Engineer: What is the target, and where does the binder sit on it?

Analyst: The target is a group-specific protein from the Bacillus cereus group, possibly a single domain of it. The site combines a helical stretch, largely hydrophobic strand residues and polar loops.

Engineer: The binder is a nanobody, and both chains are numbered sequentially, with no antibody scheme.

Target sequence: MEIEALIVQPKEDVLICNLPCTLEVFEGVLGGNVSLMDLPYGYVLICKENKGKQINKVILKRNIEDTFIVVKKDGETGSVMGVKEEKDLLVDIFSKEHIVEEDFDVLVNVLC

Starting nanobody: EVQLVESGGGLVQAGGSLRLSCVASGINSNVDFMAWYRQPPGNERDWVATILRPGIQYADSVKGRFTVSRDNAKNTLYLQMNSLEPEDTATYYCWDFVKDIWGQGTLVTVSS

Here is the predicted structure of the unmutated complex.
């Protein structure tokens, strides 16, 4: 099963990729074991478990280092799922250097 | 129909160099979103490097010694391995993680 996900690299434009939805693929993209961080509206940030070496973004007052992936969780199952029609809005959000909770409010009209 | 074929492996003395190639073929093949993995004898696959267009990430154990490059005209991904150590002995695989396609592997043996 493939999902659309955002890949956010330091100092690069945000990428939208179709990825197989497996732990092995996420680990391959990120180069190591992964950890999850919840974001507003059911989005999830997948990042490396170990501390990185290059600050990428400041998200919800946390330094996020190195490359990370943005996906969504299914509210019923908790399973990772792809982003959908809102993906261009997500690109705009994750193109910022500093991301606060209010930046996600642009999604209300699309998700509701 | 997309295939990946690794080559360039062989026997080399410690401190030596090798260049591995991964050639992608088939309709719509590319080397944009790739990884190098290696599998030491009797062990699991270890991550070596991830190539995201245009970013490249390396495992700490190979950083500064290994370099990834691409030749888009030849649809080929390269892994230049310098200052080889016996611990680098492994079968090296390239992986198109978007299409979830692995090559057959090429064996690198580094003797003391």
């Amino acid at each position: 099963m493939e999902i659309e996900a955002l890949i956010v690299q330091p100092k690069e434009d945000v990428l939208i990729c179709n990825l197989p939805c497996t732990l092995e693929v996420f680990e391959g993209v990120l180069g190591g074991n992964v950890s999850l961080m919840d974001l507003p509206y059911g989005y999830v940030l997948i990042c490396k478990e170990n501390k990185g070496k290059q600050i990428n973004k400041v998200i919800l007052k946390r330094n996020i280092e190195d490359t990370f992936i943005v996906v969504k969780k299914d509210g019923e199952t908790g399973s990772v799922m792809g982003v959908k029609e809102e993906k261009d809005l997500l690109v705009d959000i994750f193109s910022k250097e500093h991301i606060v909770e209010e930046d996600f409010d642009v999604l209300v009209n699309v998700l509701c | 129909e997309v295939q990946l074929v690794e080559s360039g492996g062989g026997l080399v003395q410690a401190g030596g160099s090798l260049r591995l190639s991964c050639v992608a073929s088939g309709i719509n093949s590319n080397v944009d979103f790739m990884a190098w993995y290696r599998q030491p004898p009797g062990n699991e696959r270890d991550w070596v490097a991830t190539i995201l267009r245009p970013g490249i990430q390396y495992a700490d154990s190979v950083k500064g010694r290994f370099t990834v490059s691409r030749d888009n005209a030849k649809n080929t991904l390269y892994l230049q391995m310098n200052s080889l150590e016996p611990e680098d002995t492994a079968t090296y695989y390239c992986w198109d993680f978007v299409k979830d396609i692995w090559g057959q592997g090429t064996l690198v043996t580094v003797s003391s």

What forms the starting interface?

Analyst: All structures and binding changes here are computed predictions, not experimental observations. The binder's Phe33, in CDR1, rests against target Leu15. In CDR2, Thr50 and Gln57 hydrogen-bond to the backbone of target Gly28 and Val29 respectively, Leu52 lies against target Ile7 and Gln9, and Pro54 meets target Glu12. In CDR3, Trp95 covers target Glu24, Val25 and Gly28, Phe97 contacts target Leu19 and Val29, and Asp100 touches target Pro20. Framework residues Tyr37 and Trp47 lean on target Gly28 and Gly31. Each candidate is compared with the parent sequence, meaning the best design so far.

Engineer: What does F97P do in CDR3?

Analyst: It is predicted to impair binding. The phenyl ring that contacts target Leu19 and Val29 is gone, and the candidate has no reliable pose. Proline offers less hydrophobic surface and constrains the backbone, either of which could matter.

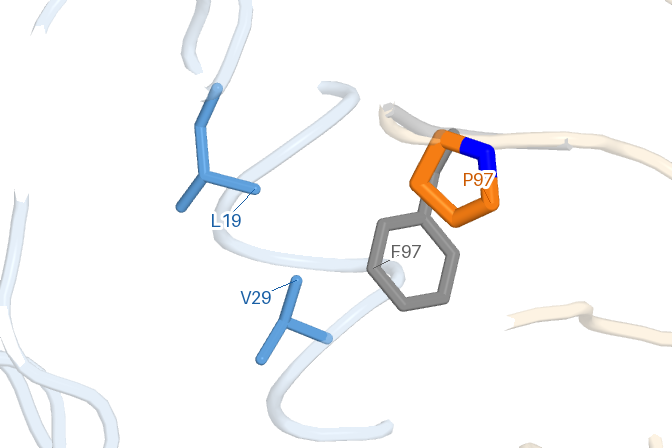
F97P laid onto the parent's pose near target Leu19 and Val29, with the old side chain gray, the new one orange and target residues blue. Dashes in these pictures mark polar contacts in a single prediction; the discussion ignores those that don't recur across predictions.

Engineer: And F33V, in CDR1?

Analyst: Predicted affinity decreases. Valine is still hydrophobic but may be too short to replace the ring against target Leu15. Its own contacts are uncertain, because the nanobody cannot be placed with confidence.

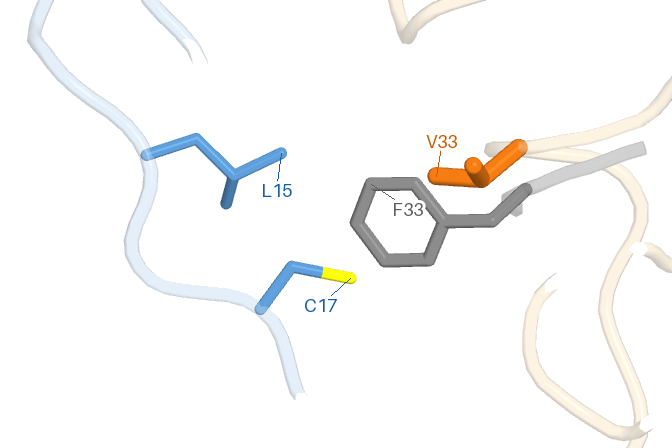
F33V with target Leu15 and Cys17.

Engineer: How does F97W fare?

Analyst: The modelled interaction gets weaker, so the starting design remains the parent sequence. No dependable pose emerges. Tryptophan stays aromatic, but its larger ring may fit poorly where phenylalanine meets target Leu19 and Val29.

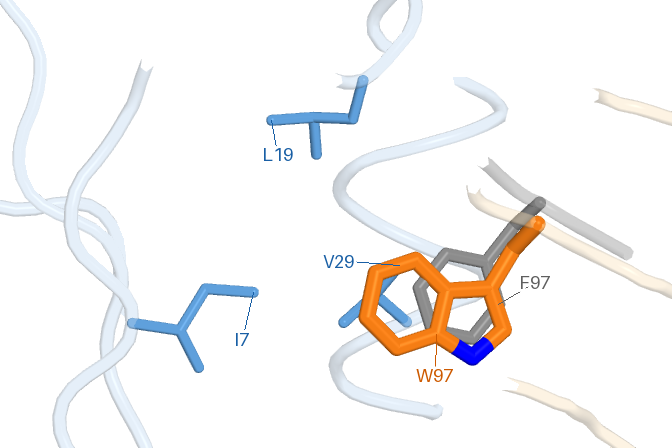
F97W beside target Ile7, Leu19 and Val29.

Engineer: What about V98S, next door in CDR3?

Analyst: Predicted binding is improved, and this becomes the parent sequence. Valine only grazes target Glu2, Asn18, Leu19 and Pro20, and serine grazes the same residues except Leu19. A small polar group may suit this edge of the interface. Elsewhere, binder Tyr37 gains a hydrogen bond to the backbone of target Gly28, while binder Thr50 moves its bond from there to the backbone of target Val29, so the benefit could be indirect.

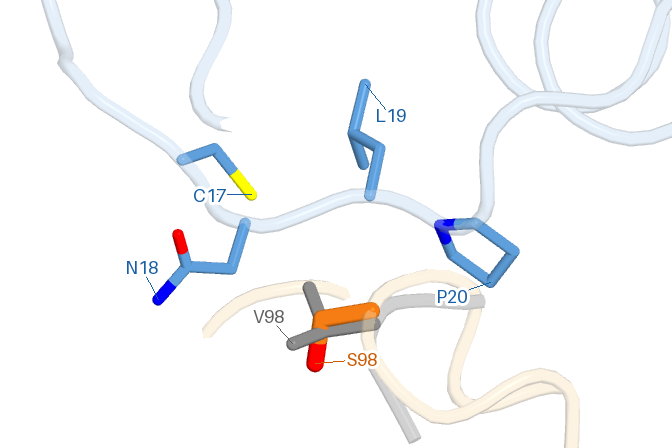
V98S with target Cys17, Asn18, Leu19 and Pro20.

Engineer: What happens with P54L+G55I in CDR2?

Analyst: Predicted affinity decreases sharply. In the parent sequence, both residues skim target Glu12, and binder Gly55 also skims target Gln9. The candidate has no trustworthy pose. Two bulky hydrophobic groups may suit this polar patch badly or reshape the loop, but their effects cannot be separated.

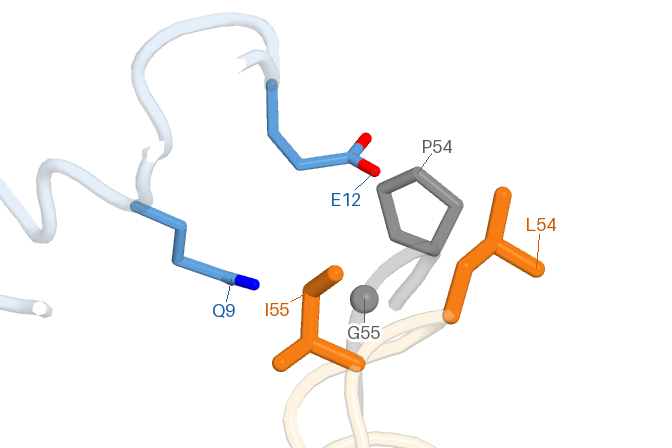
P54L+G55I near target Gln9 and Glu12.

Engineer: Back in CDR3, what does F97I give?

Analyst: A much weaker modelled interaction. The ring against target Leu19 and Val29 is removed, and no clear placement shows what isoleucine does instead. In this parent sequence, a smaller, branched side chain may leave that space underfilled.

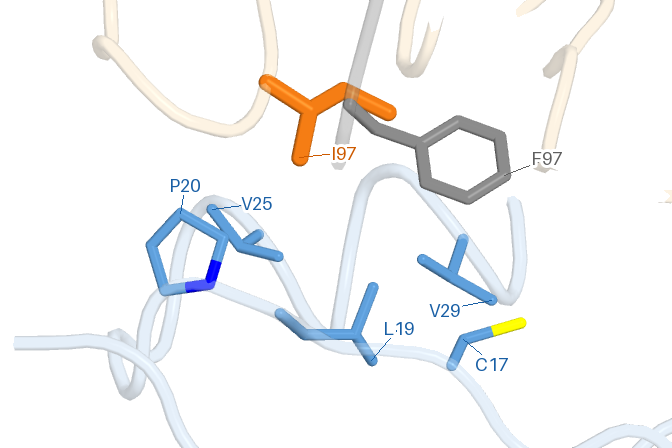
F97I with target Cys17, Leu19, Pro20, Val25 and Val29.

Engineer: And G55S in CDR2?

Analyst: Predicted binding is reduced. Serine hydrogen-bonds to target Gln9, which glycine hardly reaches. Binder Thr50 regains its bond to the backbone of target Gly28 and binder Trp95 gains contact with target Glu24, while binder Tyr37 loses its bond to target Gly28. These contacts don't explain the decline, and they show that a new hydrogen bond need not bring a net gain.

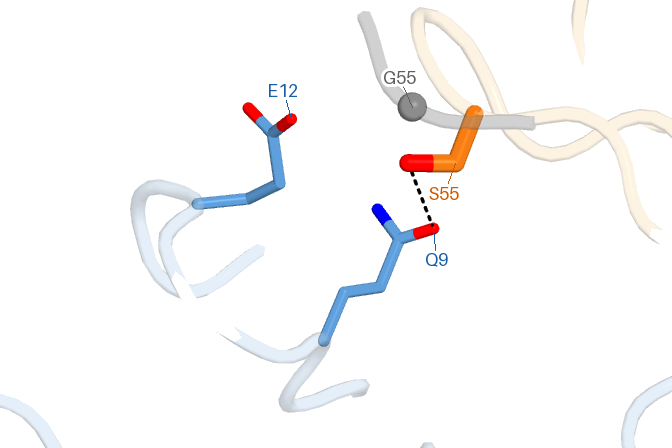
G55S beside target Gln9 and Glu12.

Engineer: How about F33W+S98A, in CDR1 and CDR3?

Analyst: The pair is predicted to impair binding severely. In the parent sequence, Phe33 now sits against target Cys17, and Ser98 lightly touches target Glu2, Asn18 and Pro20. The candidate's pose is unresolved. Tryptophan might crowd the target strand, and alanine removes a hydroxyl, but neither substitution is isolated.

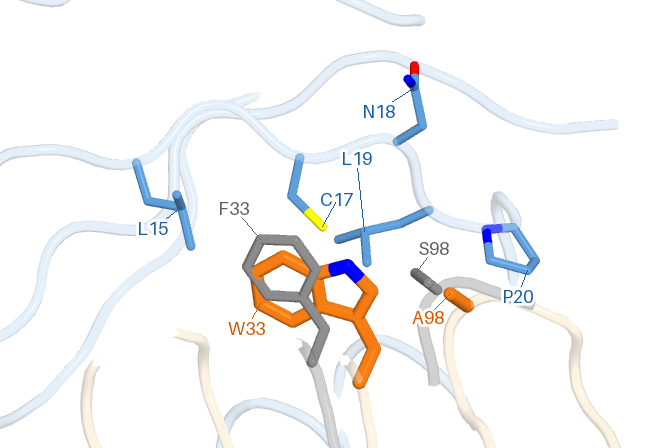
F33W+S98A with target Leu15, Cys17, Asn18, Leu19 and Pro20.

Engineer: F33V+G55Q+W95M changes all three CDRs. What is the result?

Analyst: Predicted affinity decreases, so the parent sequence still carries only V98S. Binder Val33 keeps the contact with target Cys17, and binder Gln55 hydrogen-bonds to target Thr67. Methionine, however, finds no stable partner, whereas tryptophan covers target Val25 and Gly28. The pose also shifts and hydrogen bonds rearrange, with binder Gln57 losing one to target Thr67. Removing a broad ring from the helix may contribute, although the other substitutions could too.

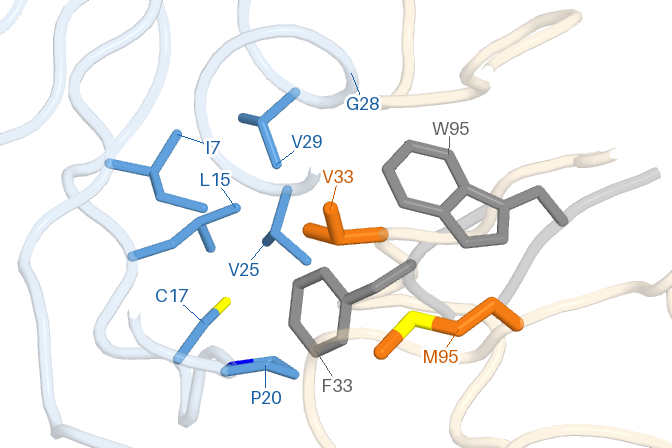
F33V and W95M with target residues including Cys17, Val25 and Gly28.

Engineer: What about F33I+G55S+F97I?

Analyst: Predicted affinity increases greatly, and all three substitutions enter the parent sequence. Binder residue 33 moves from target Cys17 to Val29. Binder Ile97 contacts target Val25, Gly28 and Val29, where phenylalanine meets Leu19 and Val29, so both isoleucines converge on the helix. In CDR2, Ser55 and the backbone of Arg53 hydrogen-bond to target Gln9, and Pro54 settles against target Glu12. Binder Thr50 switches its bond from target Val29 to Gly28, and binder Tyr37 loses its own there.

F97I and G55S each reduce predicted binding alone in the same parent sequence, so their effects depend on context. The two isoleucines may fit together in a way that isoleucine and phenylalanine cannot, but no single substitution can take the credit.

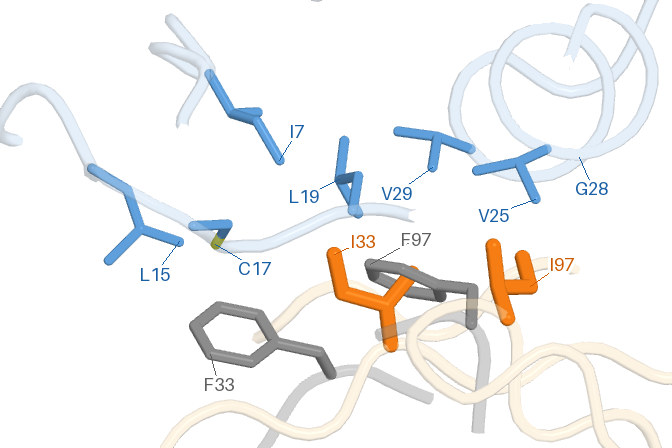
F33I and F97I with target residues including Cys17, Leu19, Val25, Gly28 and Val29.

Engineer: What does R53L+W95I do, in CDR2 and CDR3?

Analyst: The modelled interaction gets far weaker. In the parent sequence, the backbone of Arg53 bonds to target Gln9, and Trp95 spans target Glu24, Val25 and Gly28. The candidate has no credible placement. Glycine leaves a flat spot on a helix that a ring probably covers better than isoleucine does, though losing the arginine may also matter.

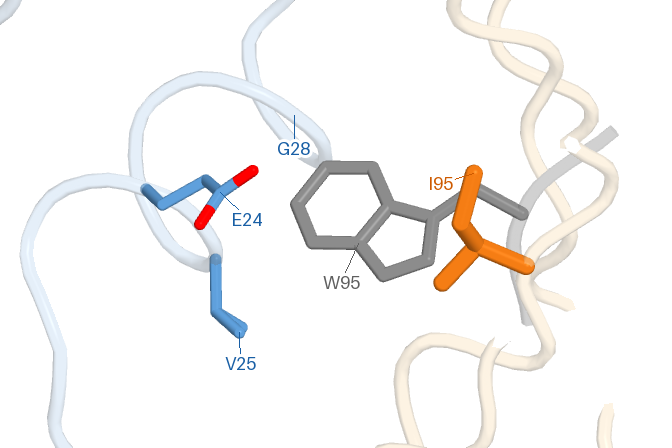
W95I against target Glu24, Val25 and Gly28.

Engineer: And L52D in CDR2?

Analyst: Predicted binding is greatly reduced. Leucine lies against target Ile7 and Gln9, while aspartate yields no reliable arrangement. A likely reason is the cost of taking a carboxylate out of water and setting it against a partly hydrophobic surface.

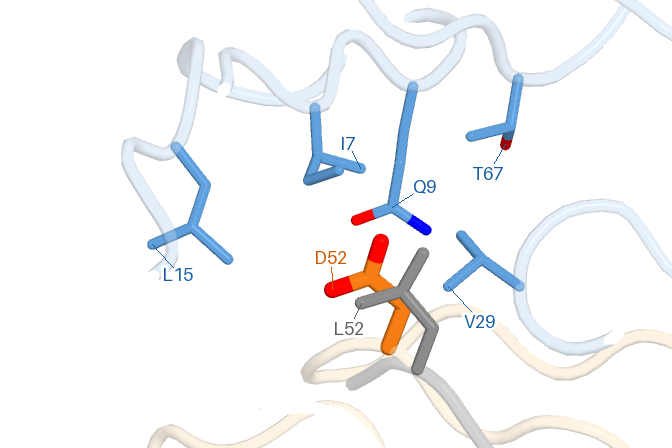
L52D with target Ile7, Gln9, Leu15, Val29 and Thr67.

Engineer: How does L52Y+S98F+D100I compare?

Analyst: It is predicted to impair binding heavily, and its contacts cannot be assigned. Tyrosine may be too large for leucine's place beside target Ile7 and Gln9. In CDR3, phenylalanine adds bulk where serine just brushes the target. Replacing binder Asp100, which touches target Pro20, removes a negative charge near target Glu24, but any relief from that repulsion fails to rescue the combination.

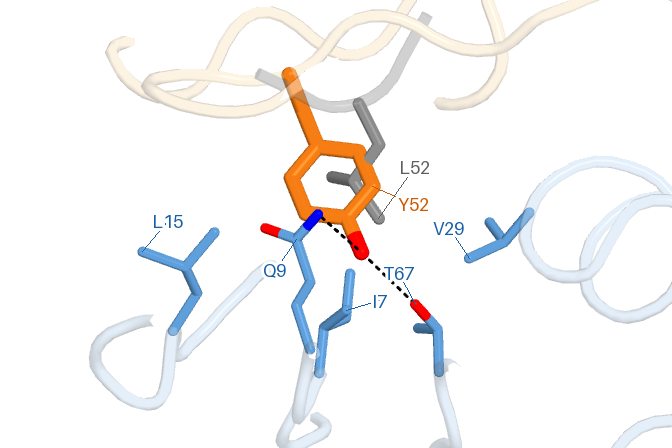
L52Y near target Ile7, Gln9, Leu15, Val29 and Thr67.

Engineer: What about L52E+R53K, both in CDR2?

Analyst: Predicted affinity decreases steeply. Binder Glu52 hydrogen-bonds to target Gln9 through both backbone and side chain, but leucine's packing against target Ile7 and Gln9 is lost. Binder Lys53 lacks arginine's backbone bond and only skims target Gln9 and Leu15. As with aspartate, an acid at binder position 52 seems costly, though lysine may share the blame.

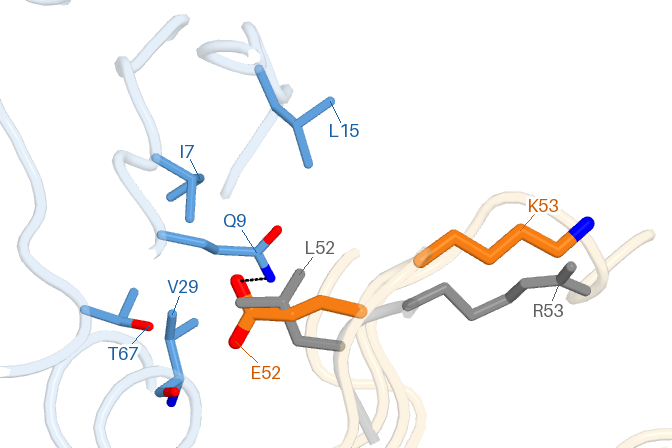
L52E+R53K with target Ile7, Gln9, Leu15, Val29 and Thr67.

Engineer: And L52I+I97F+S98V?

Analyst: The modelled interaction becomes much weaker, and the parent sequence stays as it is. No pose is firm enough to show what replaces Leu52 against target Ile7 and Gln9, or Ile97 against the target helix. Both CDR3 substitutions restore starting residues, which may fit poorly now that the binder carries Ile33. The effect of L52I cannot be separated from theirs.

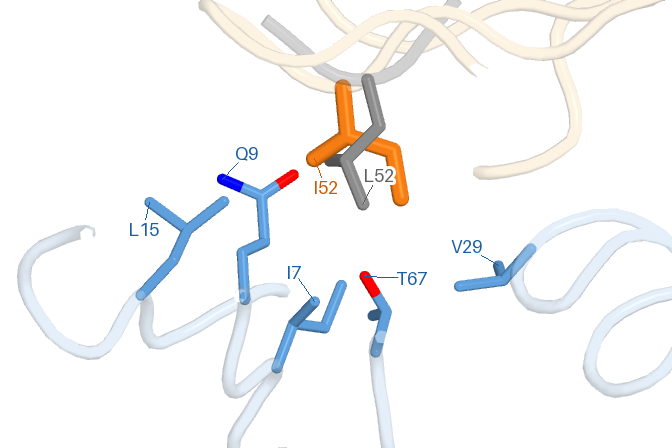
L52I beside target Ile7, Gln9, Leu15, Val29 and Thr67.

Engineer: What happens with L52I+P54R?

Analyst: This candidate is predicted to improve binding and becomes the parent sequence. Binder Ile52 trades target Ile7 for Val29, stays against target Gln9 and adds a backbone hydrogen bond to it. Binder Arg54 forms a salt bridge with target Glu12, pairing a charge that proline could only rest against.

Binder Arg53 now uses its side chain to bond to target Gln9 and the backbone of target Asp13, giving up its own backbone bond. Binder Ser55 loses its bond to target Gln9, and binder Ile33 moves from target Val29 to Cys17. Charge pairing plausibly helps, but the gain belongs to both substitutions together.

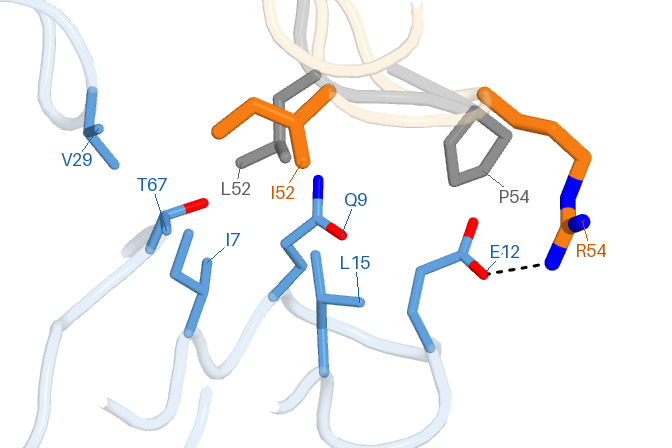
L52I+P54R with target residues including Ile7, Gln9, Glu12 and Val29.

Engineer: What does R53M+R54L+I97N do?

Analyst: Predicted binding is reduced by a wide margin, with no convincing pose. Methionine cannot reproduce the side-chain bonds from binder Arg53 to target Gln9 and Asp13, and leucine cannot form a salt bridge with target Glu12. Asparagine puts a polar amide where isoleucine meets target Val25, Gly28 and Val29. Any of these mismatches could contribute.

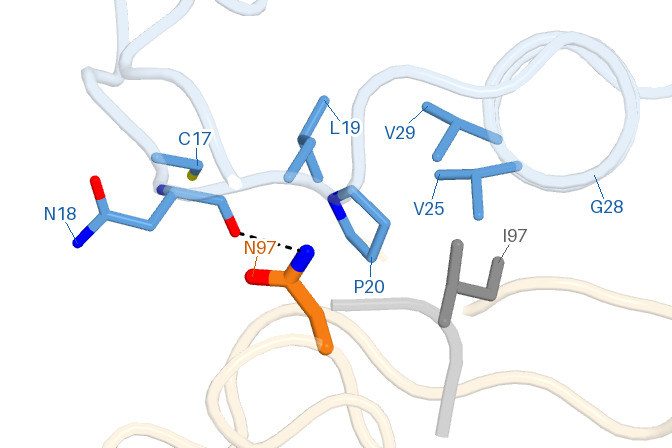
I97N with target residues including Leu19, Val25, Gly28 and Val29.

Engineer: Which design is best overall?

Analyst: The one carrying F33I+L52I+P54R+G55S+F97I+V98S. Its predicted binding is far better than that of the starting design, and its interface is modelled with confidence.

Final nanobody: EVQLVESGGGLVQAGGSLRLSCVASGINSNVDIMAWYRQPPGNERDWVATIIRRSIQYADSVKGRFTVSRDNAKNTLYLQMNSLEPEDTATYYCWDISKDIWGQGTLVTVSS

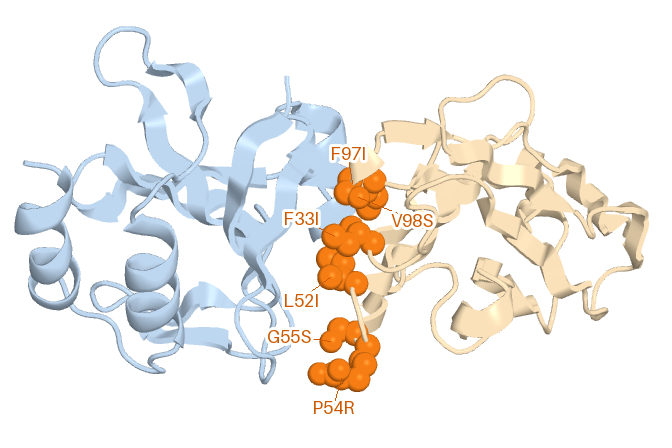
The whole final complex, with the target pale blue, the binder pale orange and side chains that differ from the start as orange spheres.

Engineer: What does this target want from a binder?

Analyst: The predictions favor hydrophobic cover for the helix and neighboring strand. That means binder Trp95 on target Glu24 and Val25, binder Ile97 on target Val25, Gly28 and Val29, and binder Ile33 on target Cys17. Those isoleucines are favored as a set with binder Ser55. Binder Thr50 supports them by bonding to the backbone of target Gly28, and binder Trp47 covers target Gly31.

In CDR2, the predictions favor an aliphatic residue at 52, followed by arginines at 53 and 54 facing target Gln9, Glu12 and Asp13. At the rim, binder position 98 does best with a small serine. They disfavor acids at binder position 52 and, with phenylalanine at 33, proline, tryptophan or isoleucine at 97. Combinations that remove Trp95, add aromatic bulk at 33, 52 or 98, or put hydrophobic replacements at 53 to 55 also fare poorly, though individual blame there is uncertain.